The target is a PH domain-containing protein from Nonomuraea, possibly a single domain of it: MSLVLNPVWWDQGRPGPVAMGALIATDRLLSYVTNEETVFTLARADIRASWRPLRVDLTGAGRRFRLRFLPPGALMRPTGVLQARRKSRALRSWLAATGERPAA

The starting binder is a nanobody (VHH), numbered sequentially along its chain: QLQLVESGGGLVQAGGSLRLSCTASGSTNLMGWFRQGPGKEREFVASISTSSGSTYYADSVKGRFTISRDNAKNTLYLQMNSLKSEDTAVYYCAAIPSPSPDDGELHWGKGTRVTVSS

Here is the predicted structure of the unmutated complex.
Amino acid sequence: MSLVLNPVWWDQGRPGPVAMGALIATDRLLSYVTNEETVFTLARADIRASWRPLRVDLTGAGRRFRLRFLPPGALMRPTGVLQARRKSRALRSWLAATGERPAA
Amino acid sequence: QLQLVESGGGLVQAGGSLRLSCTASGSTNLMGWFRQGPGKEREFVASISTSSGSTYYADSVKGRFTISRDNAKNTLYLQMNSLKSEDTAVYYCAAIPSPSPDDGELHWGKGTRVTVSS
Repeated sequence: MSLVLNPVWWDQGRPGPVAMGALIATDRLLSYVTNEETVFTLARADIRASWRPLRVDLTGAGRRFRLRFLPPGALMRPTGVLQARRKSRALRSWLAATGERPAA
Repeated sequence: QLQLVESGGGLVQAGGSLRLSCTASGSTNLMGWFRQGPGKEREFVASISTSSGSTYYADSVKGRFTISRDNAKNTLYLQMNSLKSEDTAVYYCAAIPSPSPDDGELHWGKGTRVTVSS
């Protein structure tokens, strides 16, 4: 399964606007791209994820990335929360899948 | 079901230019280009949002490749300039069909081969 999650916000832990971009999941790679750069490209097998409500911390290649599925400061409306949860579930499912497992 | 048909691939000398096209059979929320070089994983090249026109580029192609869309023709383009041998790959058109939500599964074309020779 290949998917795009857009927008996804990257919390860099510094003052100023939180970066916004797209998570792009293909066969075995996860990339996060903004209008300025490709922030990371990580192999699925190398990613560790720490899940939080509406957020995830991804670790890979010696770096840590704090991603949010709801815009910072957004009102916690039910439809916005449901959409953020769907994005989180979709990424979680992609991280768990291999697509090419021998049993398949 | 959304169908994506790529064209414009071929053999080109290093330093040359090539323009890829992709026609979509239906409405999309996002379109993009990916590529798979020999012995490599399929990697992101560029994308464009159908609604906002916002573009994203992989660092390896930024400044050399330009993604664009003709809404009237429902056609995605990739203008590739200053081509290098490492750009040799099968290039795939990809899209999220409308009216999918903010997240979506990518649909893929069959690909078009680009070979860059010295």

Every structure and every shift in binding described here is a computed prediction, not a measurement.

## Phenylalanine at 106

Does changing the binder from L to F at position 106 compromise recognition of the target? Yes, predicted recognition suffers badly. In the parent sequence, meaning the best design so far, L106 lies against the target's S2, L3 and V4 and forms a hydrogen bond with S2, backbone to backbone. The mutant has no reliable bound arrangement, perhaps because a rigid ring fits this strand less well than leucine.

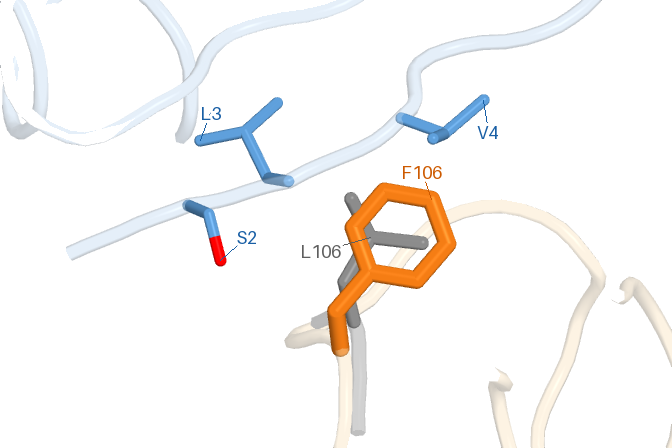
L to F at position 106 beside the target's S2, L3 and V4, with the old side chain gray, the new one orange and target residues blue. Here and below, any dashes link polar atoms that lie close in one sampled model; only those that persist from model to model count as bonds in the text.

## Arginine at 96

What is your call on I to R at position 96: keep, cut or indifferent? Cut; predicted binding is far worse. The binder's I96 rests against the target's V4, whereas the mutant cannot be placed with confidence. A long, charged side chain is probably a poor partner for that small hydrophobic one.

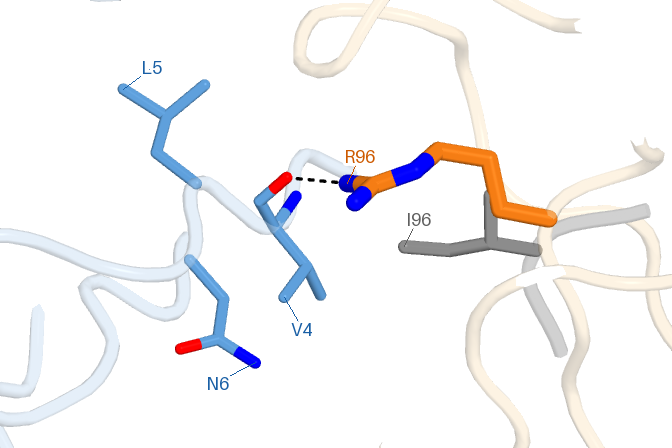
I to R at position 96, with the target's V4, L5 and N6.

## Lysine at 102

With D to K at position 102, would the binder hold the target more firmly? No, its modelled hold is much weaker. The binder's D102 only grazes the target's V4 and N6, yet the mutant finds no dependable placement. Such light contacts do not explain the loss, though reversing a charge near the target's K87 may contribute.

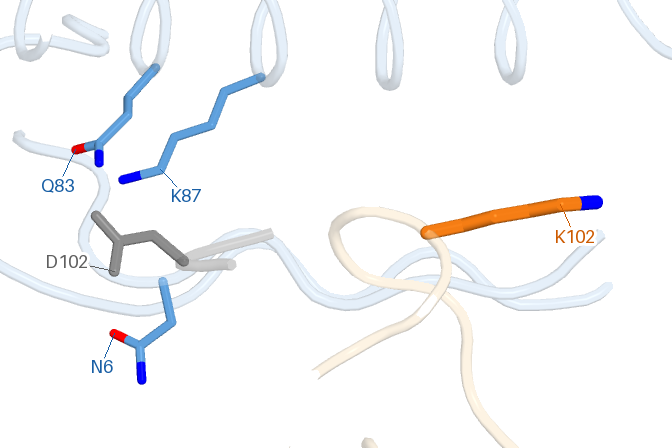
D to K at position 102, overlaid on the parent's pose, with the target's N6, Q83 and K87.

## Asparagine at 103

Does D to N at position 103 compromise recognition? Yes, and severely, according to the prediction. The binder's D103 sits against the target's L5, but with asparagine the whole binding arrangement becomes uncertain. The change removes a charge while roughly preserving shape, and the contact with L5 does not tell us why it costs so much.

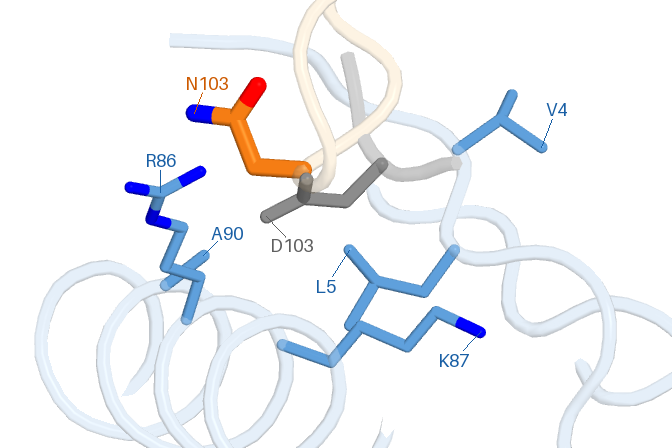
D to N at position 103, with the target's V4, L5, R86, K87 and A90.

## Histidine at 106

Should we keep L to H at position 106, cut it, or be indifferent? Cut it; computed binding drops sharply. Leucine lines the target's strand from S2 to V4, while the histidine mutant gives no trustworthy complex. Like phenylalanine, histidine brings a flat ring, and its added polarity may suit the target's L3 and V4 poorly.

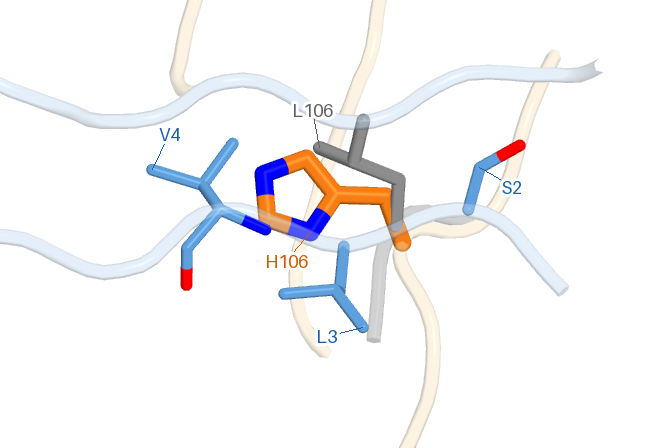
L to H at position 106, overlaid on the parent's pose, with the target's S2, L3 and V4.

## Arginine at 102

Would D to R at position 102 give a firmer grip? No, the expected grip is far looser. Aspartate's glancing contact with the target's V4 and N6 again gives way to an uncertain placement. With lysine and arginine faring alike, we can infer that positive charge is unwelcome here.

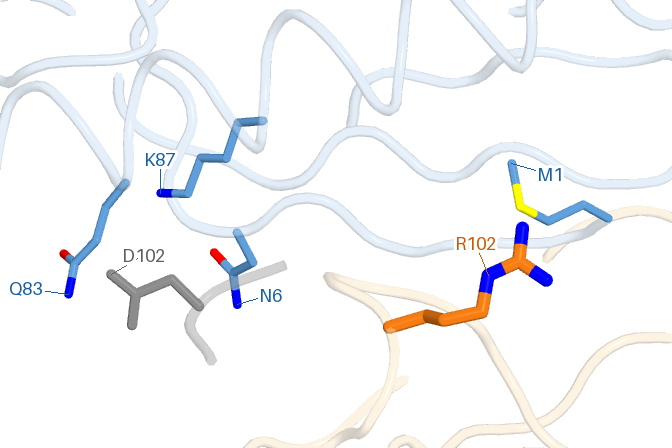
D to R at position 102, overlaid on the parent's pose, with the target's M1, N6, Q83 and K87.

## Tyrosine at 103

Is recognition compromised by D to Y at position 103? No, predicted recognition improves, and this mutant becomes the parent sequence. The binder's Y103 retains aspartate's contact with the target's L5 and also reaches Q83, R86 and K87 on a target helix.

The ring plausibly bridges strand and helix, lying along the hydrocarbon portions of those long side chains. Asparagine removes the same charge and fares badly, so the added packing is the likelier source of the gain.

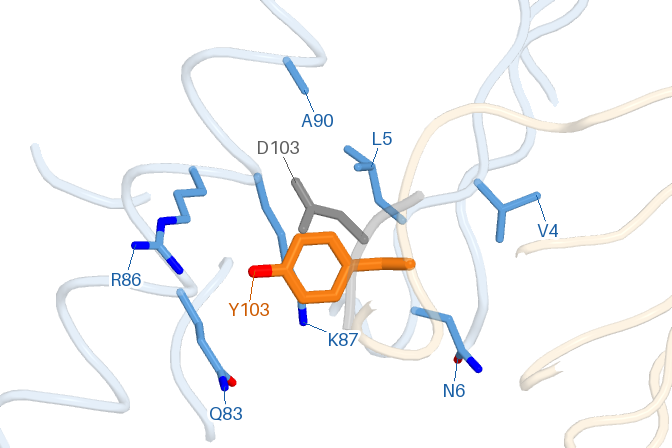
D to Y at position 103, with target residues including L5, Q83, R86 and K87.

## Glutamine at 54

Keep, cut or indifferent: where do you put S to Q at position 54? Keep; modelled binding improves, and Q54 joins Y103 in the parent sequence. Serine has no lasting contact with the target, while glutamine just brushes its M20 and N35. The longer reach may help, although so faint a touch is a thin explanation.

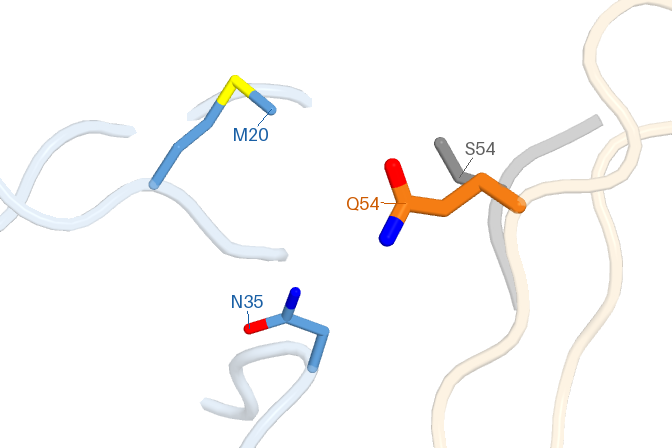
S to Q at position 54, with the target's M20 and N35.

## Threonine at 106

Given L to T at position 106, would the binder hold on more tightly? No, it is predicted to hold far less tightly. Leucine's fit along the target's S2, L3 and V4 is replaced by no clear binding arrangement. Threonine is shorter, more polar and branched close to the backbone, so it probably cannot cover the same surface.

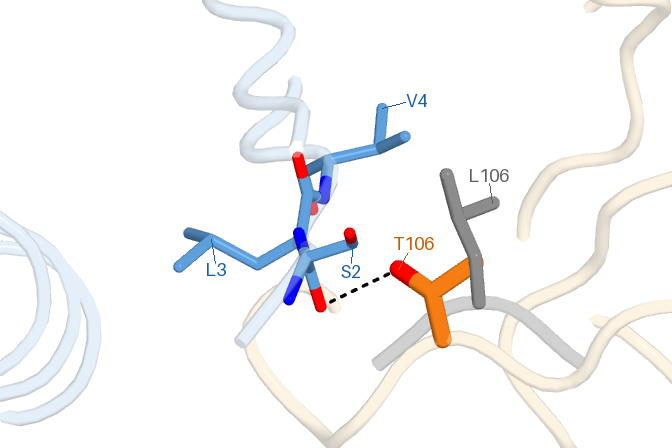
L to T at position 106, with the target's S2, L3 and V4.

## Aspartate at 29

Does N to D at position 29 impair recognition? Yes, computed recognition worsens, and the parent sequence stands. Neither residue touches the target consistently. Elsewhere, the binder's I96 gains packing with the target's V4, and its D102 gains a backbone hydrogen bond with the target's N6 and contact with Q83. These additions leave the decline unexplained, and show that more contacts need not mean a better design.

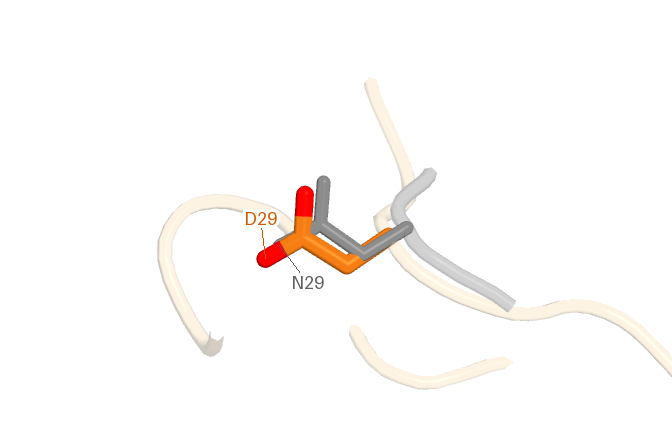
N to D at position 29, with no target residue near enough to draw.

## Asparagine at 101

How would you call P to N at position 101: keep, cut or indifferent? Keep; binding is expected to improve, and N101 enters the parent sequence. This position has no stable target contact before or after. However, the binder's L30 now meets the target's V4, and its D102 pairs backbones with the target's N6, while its R42 loses a backbone hydrogen bond to the target's T26. Proline restricts the backbone, so replacing it may let the neighboring residues settle against the target.

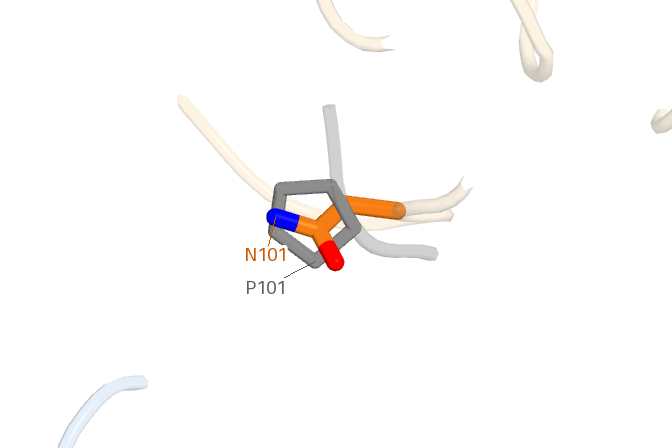
P to N at position 101, with no target residue close enough to show.

## Phenylalanine at 106 again

In this parent sequence, would L to F at position 106 make the hold firmer? No, the predicted hold is weaker, though the penalty is smaller than in the starting design. F106 still touches the target's L3 and V4 but loses leucine's packing and backbone hydrogen bond with S2. The binder's I96 gains contact with the target's V4, apparently too little to compensate.

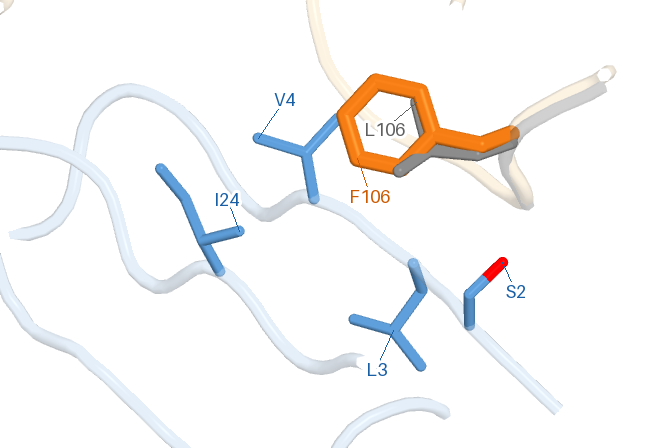
L to F at position 106, with the target's S2, L3, V4 and I24.

## Tryptophan at 106

Does recognition suffer with L to W at position 106? Yes, modelled recognition declines, so leucine stays. Tryptophan covers the target's S2, L3 and V4 and hydrogen bonds to the backbone of L3, but the backbone pairing with S2 disappears.

Elsewhere in the binder, W108 trades packing for a hydrogen bond with the target's S2, I96 gains the target's V4, and Y103 loses the target's Q83. Both large rings seem to disturb how the binder lines up with the strand.

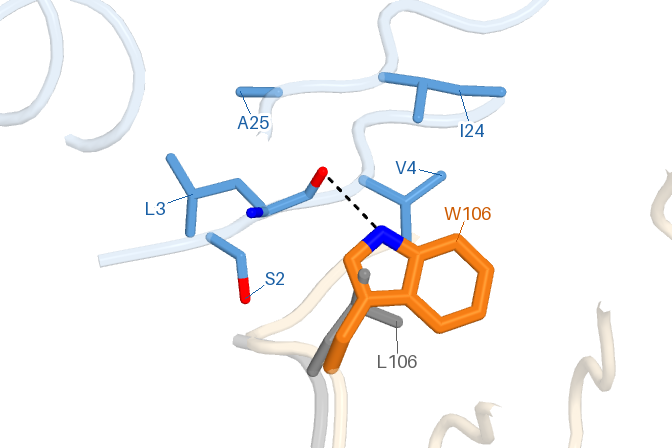
L to W at position 106, with the target's S2, L3, V4, I24 and A25.

## Valine at 96

Is I to V at position 96 one to keep, one to cut, or neither? Neither; predicted binding is about flat, and the parent sequence retains isoleucine. Here I96 only skims the target's V4, and the shorter valine makes no persistent contact. Trimming a marginal contact appears to cost little, unlike introducing arginine's bulk and charge.

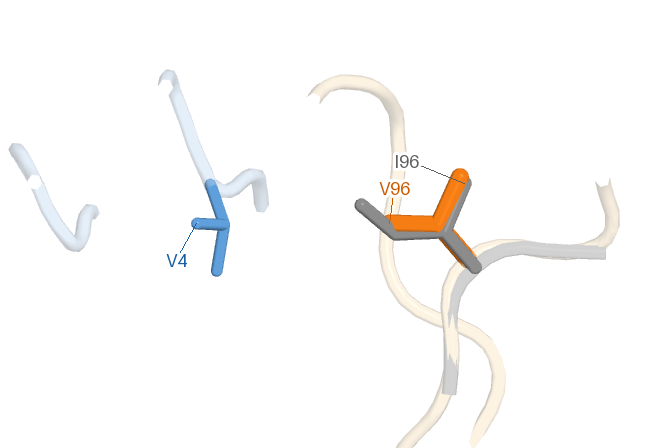
I to V at position 96, with the target's V4.

## Methionine at 56

If we make the change Y to M at position 56, is the target held more firmly? No, much less firmly in the prediction. The binder's Y56 hydrogen bonds to the target's N6 and spreads over G21, A22, V33, T34 and N35. Methionine keeps only A22 and V33, and the binder's Y103 also loses the target's Q83. A flexible, nonpolar chain seems unable to replace a broad ring with a hydroxyl group.

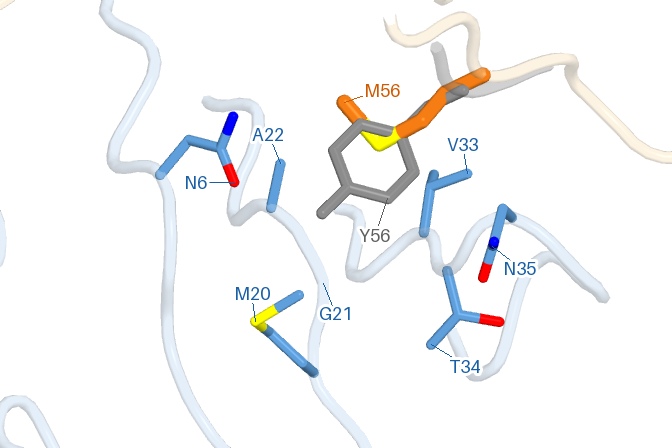
Y to M at position 56, with target residues including N6, G21, A22, V33, T34 and N35.

## Asparagine at 102

Does D to N at position 102 compromise recognition? Yes, expected recognition falls steeply. In the parent sequence, D102 nestles against the target's N6, with hydrogen bonding that includes a link between their backbones. Asparagine keeps no regular contact, and the binder's L30 and Y103 lose the target's V4 and Q83, respectively. Since the two side chains are so alike in shape, the negatively charged carboxylate probably matters.

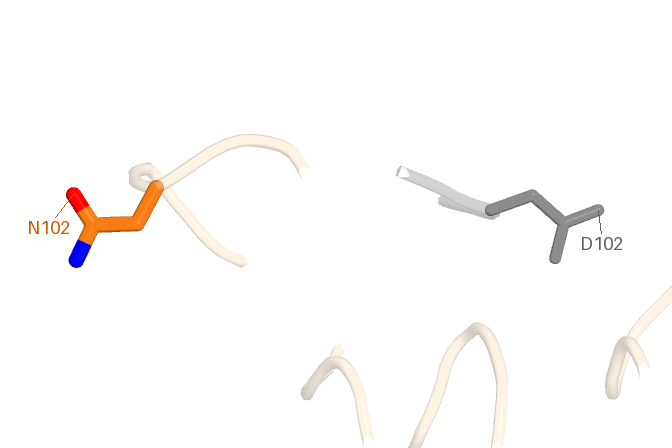
D to N at position 102, with the parent overlaid on the mutant's pose and no target residue near enough to draw.

## Valine at 102

What do you say to D to V at position 102: keep, cut or indifferent? Cut; computed binding is much worse. Valine gives up the target's N6 and lies against its Q83 and K87 instead. Again the binder's L30 loses the target's V4, and its Y103 loses the target's Q83. Every replacement tried at 102 removes the carboxylate and fares badly, suggesting that aspartate helps organize this stretch of the binder.

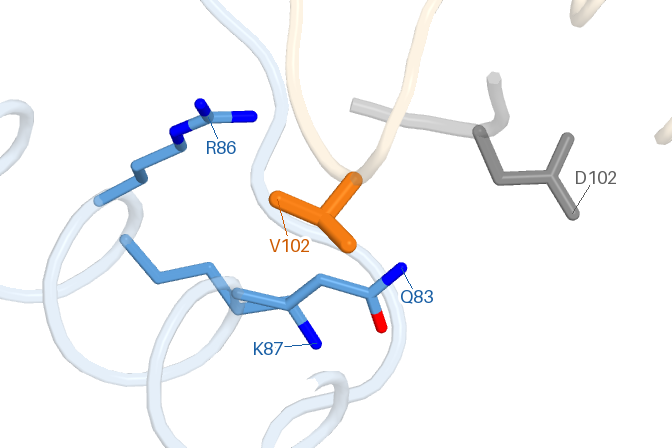
D to V at position 102, with the parent overlaid on the mutant's pose beside the target's Q83, R86 and K87.

## What the target wants

The best design of the series carries D to Y at position 103, S to Q at position 54 and P to N at position 101. It is predicted to bind far better than the start, with a confidently modelled interface.

Its sequence is: QLQLVESGGGLVQAGGSLRLSCTASGSTNLMGWFRQGPGKEREFVASISTSSGQTYYADSVKGRFTISRDNAKNTLYLQMNSLKSEDTAVYYCAAIPSPSNDYGELHWGKGTRVTVSS

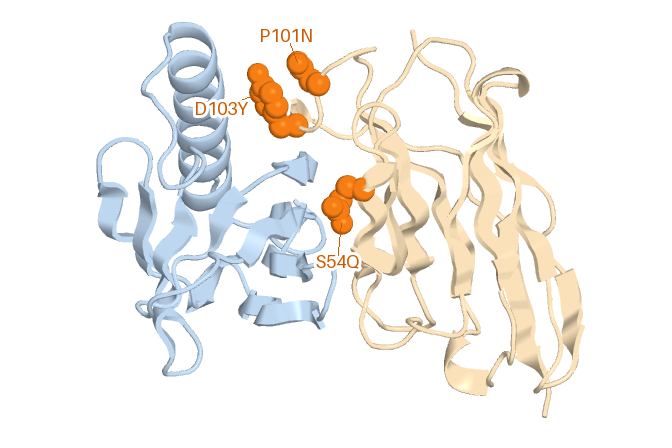
The whole final complex, with the target pale blue, the binder pale orange and the side chains that differ from the start as orange spheres.

So what do the predictions favor? They favor a binder whose backbone runs alongside the target's S2 to N6, with the binder's L106, G104 and D102 bonding to S2, V4 and N6, respectively. Among the side chains tried, they prefer aliphatic leucine at 106, acidic aspartate at 102, tyrosine at 103 to span strand and helix, and tyrosine at 56 for broad packing and a hydrogen bond. Glutamine at 54 and asparagine at 101 also help, despite little or no direct contact.

Other contacts go untested by any change. The binder's F34 and F44 cover the target around I24, its L30 meets the target's V4 and N6, and its W108 meets the target's S2. The binder's E41 lies against the target's R28 and L29, while its D59 and K62 bond to the target's backbone between N35 and T38.

The predictions disfavor rings or threonine at 106, loss of the carboxylate at 102, asparagine at 103, methionine at 56 and aspartate at 29. At 96, they accept a modest hydrophobic side chain, isoleucine or valine, and strongly disfavor arginine.